Student: The target is monooxygenase AacuO from Aspergillus aculeatus: MTAPASTQAATLKRFISAWEKWDAQEWISTFSDDFQQVTLPHSLSVPVRTRKEVEIVLPALVATVKSYQLQIHHVIHDPDNNKAVVYAASTGKLPWGDWNLEYAAFLTFTDDGGKVARLEEMLDTAFLQDFGPKFGKYLEENGGPVAVAAGGKQDLRSEA

The starting minibinder is: GELDKLRAKMVEEVLKVEKKLWKAAMKEVRKVQKKYGGETPLGKPLAFRTFMALFNIVVRIVQALLDAVEREIEELRQ

Every structure and outcome here is a computed prediction, with no binding measurements behind it.

The first candidate has E18M, M26Y and M52Y. Binder E18 lies against target G144, P145 and V146, binder M26 against target G136, K137 and E140, and binder M52 against target V146. Does it bind more or less avidly?

Tutor: Far less avidly, the prediction suggests, so the start stays. No reliable pose emerges. The tyrosines may crowd the interface, but no single swap can be blamed.

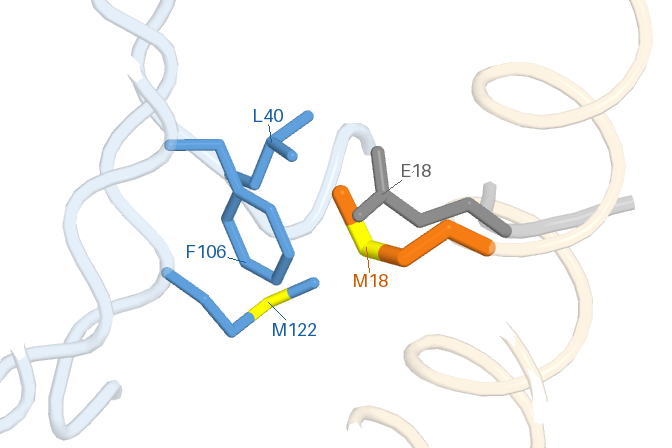
E18M near target L40, F106 and M122 (blue), with the old binder overlaid on the new pose, the old side chain gray and the new one orange. Dashes in these pictures mark polar contacts in a single prediction; some don't hold up in repeat predictions, and the text doesn't count them.

Student: Binder E12 has no steady contact, while in the second helix F55 touches target V57, F135 and L139, and N56 touches target P47. Do E12Q, F55L and N56A impair binding?

Tutor: No, predicted binding improves, making this the best design so far. Q12 stays free, A56 keeps target P47, L55 meets target P145, and binder V62 gains target V146. Smaller side chains may let this helix settle better, though their effects aren't separated.

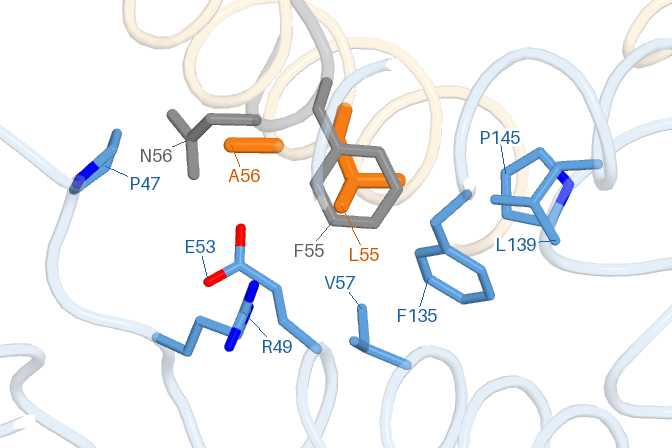
F55L and N56A with target P47, V57, F135, L139 and P145.

Student: Binder E18 hydrogen-bonds to the backbone of target V146 and A147, K19 grazes target G143, and V59 meets target E53, I56 and P145. Would E18W, K19Y and V59H make a stronger or weaker candidate?

Tutor: Much weaker, as modelled, and the swaps are dropped. The binder's placement becomes uncertain, perhaps because the rings need too much room.

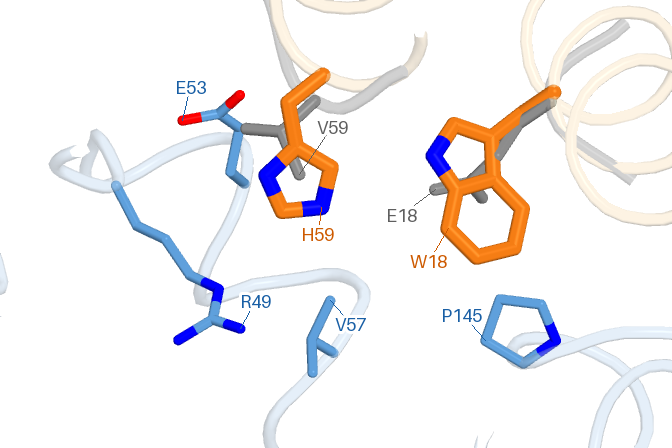
V59H and E18W with target R49, E53, V57 and P145, the old binder overlaid on the new pose.

Student: What is the net effect of K23T, K44Q and F51H? Binder K23 brushes target E140, K44 touches target Q129, and F51 covers target G132, P133 and G136.

Tutor: A net loss in predicted binding, so none is kept. T23 still brushes E140, Q44 loses Q129, and H51 keeps its neighbors, adding backbone hydrogen bonds to both target glycines. That patch may prefer a nonpolar ring, but the other swaps could contribute.

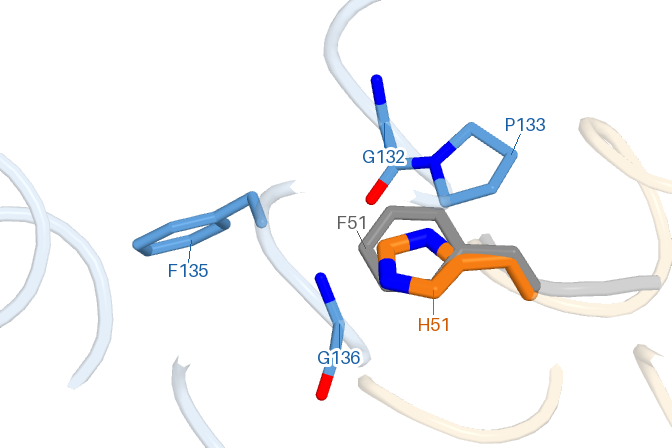
F51H with target G132, P133, F135 and G136.

Student: Would E18W alone, replacing the glutamate beside target G144 to A147, disrupt binding?

Tutor: Yes, severely in the prediction, so E18 stays. W18 touches target I56, G144 and P145 but loses V146 and the backbone hydrogen bonds, while binder W22 and L55 slip off target P145. The bulky ring probably displaces its neighbors.

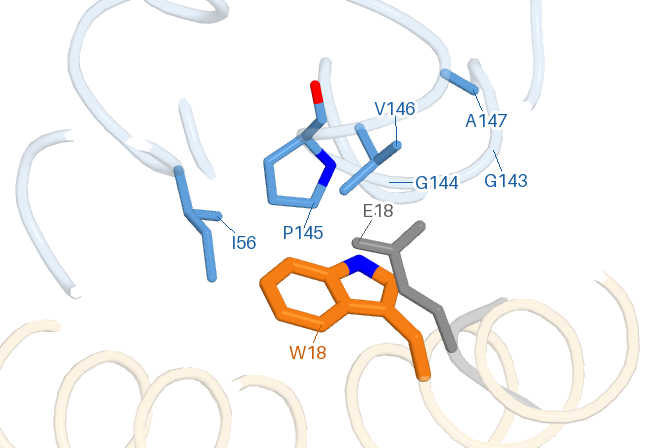
E18W with target I56 and G143 to A147.

Student: Binder M52 rests on target V46. After M52E, is binding more or less avid?

Tutor: Apparently neither; predicted binding is unchanged, and the swap isn't adopted. E52 keeps V46 and forms a salt bridge with target R49. The cost of partly burying a charge may offset that attraction.

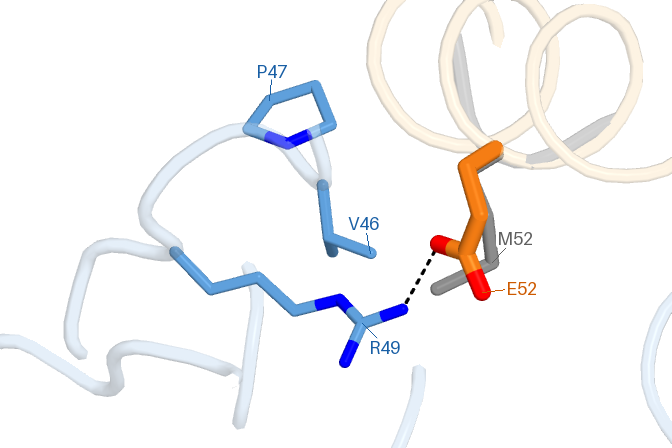
M52E with target V46, P47 and R49.

Student: Binder M26 touches target G136 and E140, K44 touches target Q129, and D67 pairs with target K52. Do M26D, K44T and D67L impair binding?

Tutor: Yes, modelled binding suffers, and they are set aside. T44 and L67 lose their partners. D26 hydrogen-bonds to the backbone of target K137 but puts negative charge beside target E140, whose salt bridge with binder R30 disappears. Repulsion plausibly contributes.

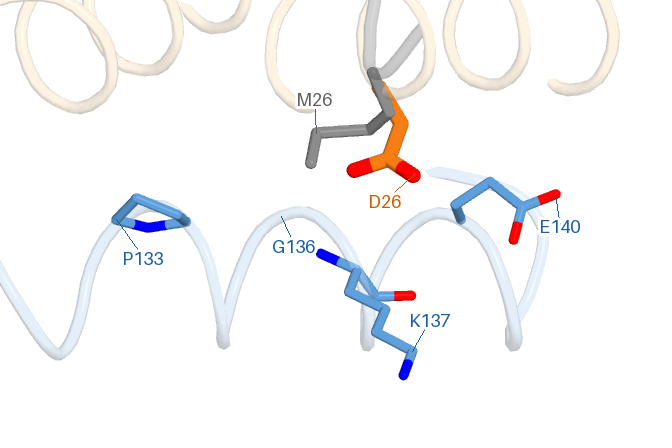
M26D with target P133, G136, K137 and E140.

Student: The binder's own R49 lies against target S45. Would R49Q be a stronger or weaker candidate?

Tutor: Neither; it is predicted to be equivalent, so the best design so far stands. Q49 still touches S45, suggesting this contact needs no positive charge.

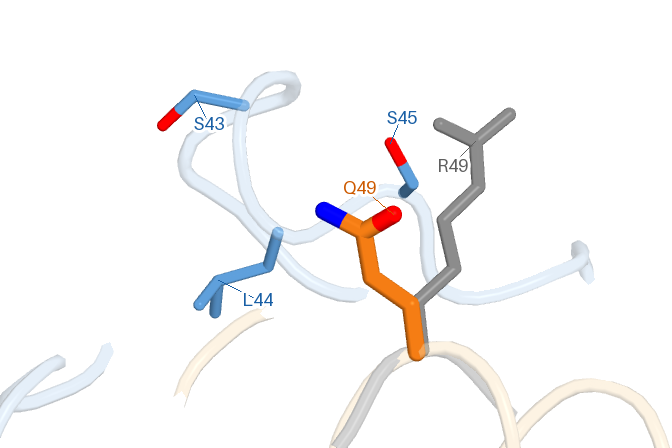
R49Q with target S43, L44 and S45.

Student: Binder W22 spans target G136, L139, E140, G144 and P145. Binder V59 meets target E53, I56 and P145, and V62 meets target V146. What is the net effect of W22S, V59Q and V62R?

Tutor: A large predicted loss, with no trustworthy pose, so they are discarded. Making all these positions polar probably strips away hydrophobic packing from both helices.

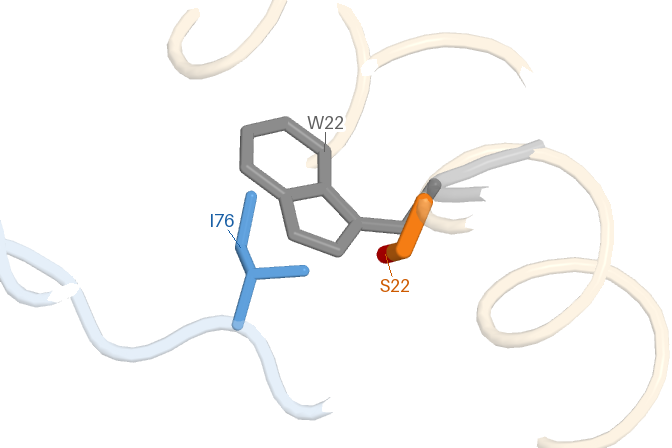
W22S with target I76, the old binder overlaid on the new pose.

Student: Would R49Q, M52E and E75R together disrupt binding? Binder R49 touches target S45, M52 touches target V46, and E75 has no lasting partner.

Tutor: No, they enhance predicted binding and all carry forward. Q49 and E52 keep those contacts, E52 pairs with target R49, and R75 stays free. The first two swaps are neutral separately, so their combination or E75R may matter; the contacts don't settle which.

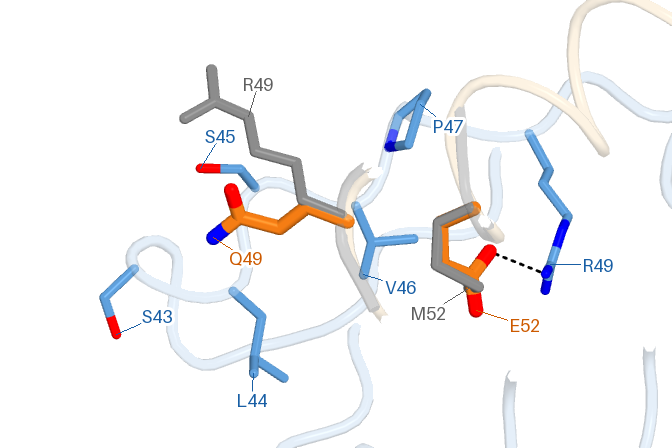
M52E and R49Q with target S45, V46, P47 and R49.

Student: Now binder Q49 touches target S45, F51 covers target G132 and G136, and E52 meets target V46 and R49. After Q49T, F51M and E52Q, is binding more or less avid?

Tutor: Less avid, by prediction, so these aren't kept. T49 hydrogen-bonds to the backbone of target L44, M51 loses G136, and Q52 trades the salt bridge for a hydrogen bond. Losing the flat ring, the charge pair or both could be responsible.

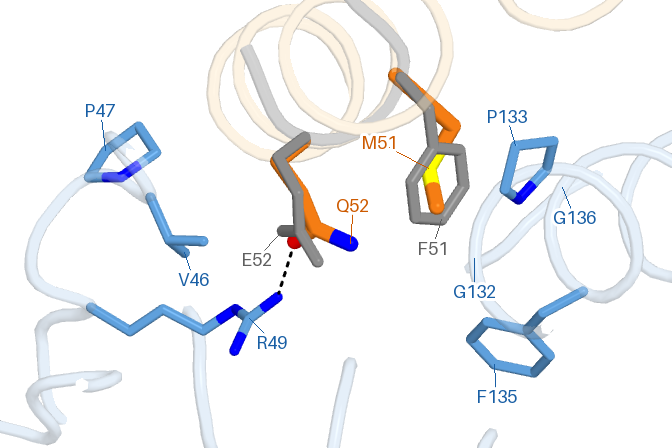
F51M and E52Q with target V46, R49, G132 and G136.

Student: Do W22L, V59W and Q63N impair binding? Binder W22 reaches from target G136 to P145, V59 touches target E53, I56 and P145, and Q63 touches target K52 and I56.

Tutor: Yes, computed binding weakens, and the candidate is dropped. L22 keeps only target L139 and E140, W59 adds target V57, and N63 preserves its contacts. Binder E18 loses target G144 and V146, so redistributing bulk may unsettle that edge.

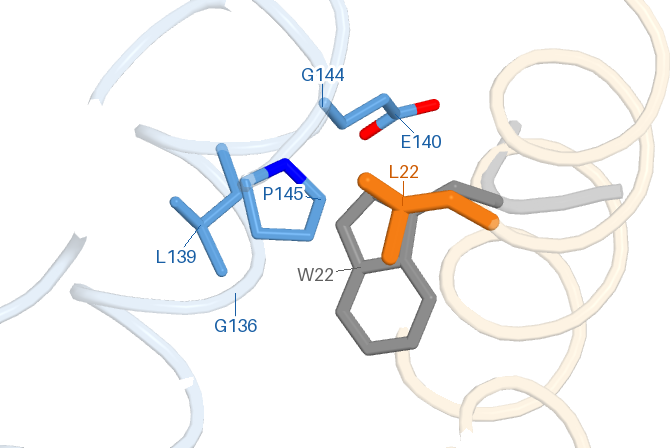
W22L with target G136, L139, E140, G144 and P145.

Student: Binder K19 skims target G143, R30 pairs with target E140, and F48 nestles among target L44, V46, L128, Q129 and G132. Would K19H, R30V and F48V be stronger or weaker?

Tutor: Far weaker in the model, with no dependable pose, so none stays. Valine probably can neither fill the space around F48 nor replace the salt bridge, though no swap is isolated here.

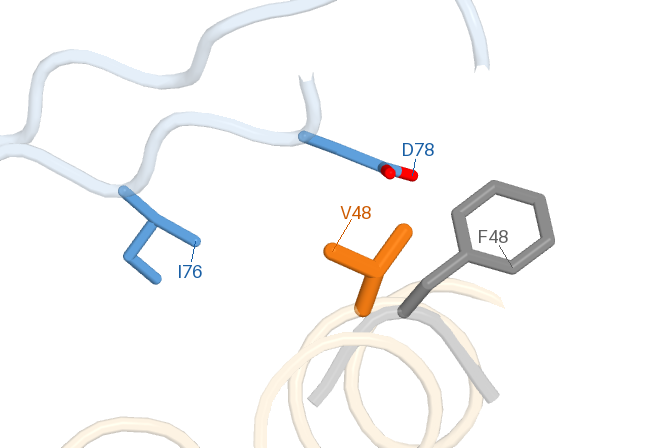
F48V with target I76 and D78, the old binder overlaid on the new pose.

Student: Binder D67 forms a salt bridge with target K52. What is the net effect of D67A?

Tutor: No net effect is predicted, and D67 remains. A67 has no steady contact, so the bridge seems dispensable, perhaps because water competes for those charges.

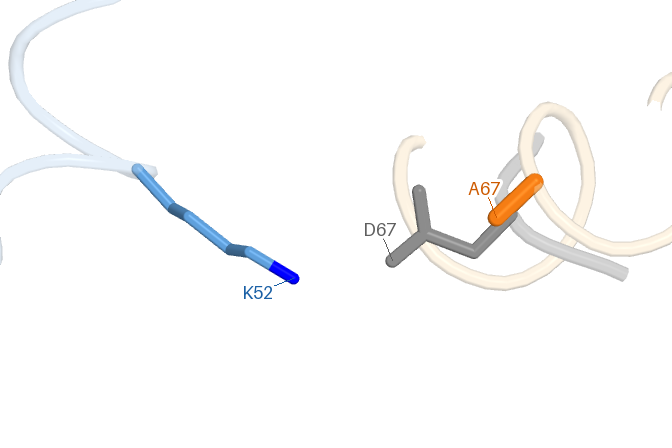
D67A with target K52.

Student: Binder W22 hydrogen-bonds to the backbone of target G136 and also touches L139, E140, G144 and P145. Would W22M disrupt binding?

Tutor: No, it enhances modelled binding and becomes the best design so far. M22 keeps target G136, L139 and E140, without the hydrogen bond or the other contacts, while binder K19 settles on target G143 and binder V59 on target V57. A flexible hydrophobic chain may fit more easily than the rigid ring.

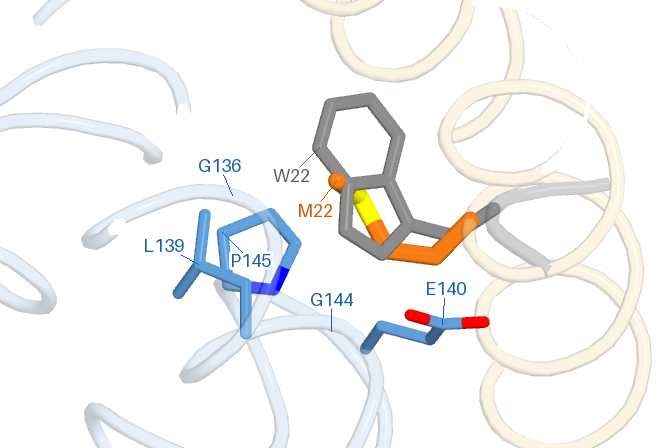
W22M with target G136, L139, E140, G144 and P145.

Student: Binder E18 still lies along target G144 to A147, bonding to their backbone at V146 and A147. After E18I, is binding more or less avid?

Tutor: Neither, as predicted here, so E18 is retained. I18 touches target G144 and V146 without those hydrogen bonds. This suggests tryptophan's problem is bulk more than lost bonds.

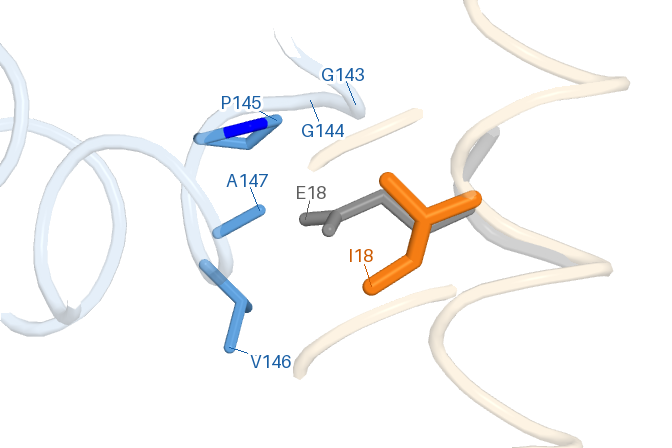
E18I with target G143 to A147.

Student: Binder G38, in the loop, has no regular partner, E52 meets target V46 and R49, and Q63 touches target K52 and I56. Do G38A, E52M and Q63R impair binding?

Tutor: No, predicted binding is left intact, though the swaps aren't adopted. A38 stays free, M52 keeps V46 but loses the salt bridge, and R63 adds one with target E55. The loss and gain may cancel.

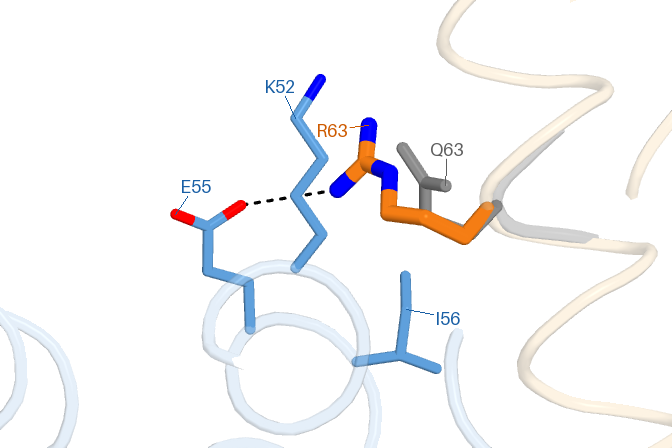
Q63R with target K52, E55 and I56.

Student: Which design is best overall?

Tutor: The one carrying E12Q, W22M, R49Q, M52E, F55L, N56A and E75R. It is predicted to bind far better than the start, with a confidently modelled interface: GELDKLRAKMVQEVLKVEKKLMKAAMKEVRKVQKKYGGETPLGKPLAFQTFEALLAIVVRIVQALLDAVEREIERLRQ

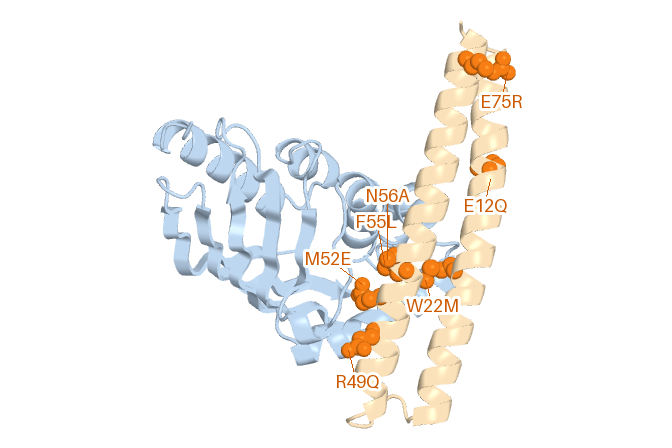
The final complex, with the target pale blue, the binder pale orange and side chains that differ from the start as orange spheres.

Student: What does this target want from a binder?

Tutor: The predictions favor hydrophobic packing by side chains of suitable size. On the binder's first helix, that means flexible M22 against target G136, L139 and E140, with M26 and positive R30 beside target E140. Binder position 18 accepts a medium-sized glutamate or isoleucine near target V146.

On the second helix, they favor aromatic F48 among target L44, V46 and L128, F51 over target G132 and G136, and compact L55, A56 and V59, although this evidence comes from grouped swaps. Binder position 52 covers target V46 with glutamate or methionine, and the salt bridge from binder D67 looks optional.

The clearest thing to avoid is tryptophan at binder position 18. With less certainty about individual causes, the predictions also disfavor negative charge beside target E140, shrinking binder F48, and making the binder's hydrophobic positions 22, 51 and 59 polar.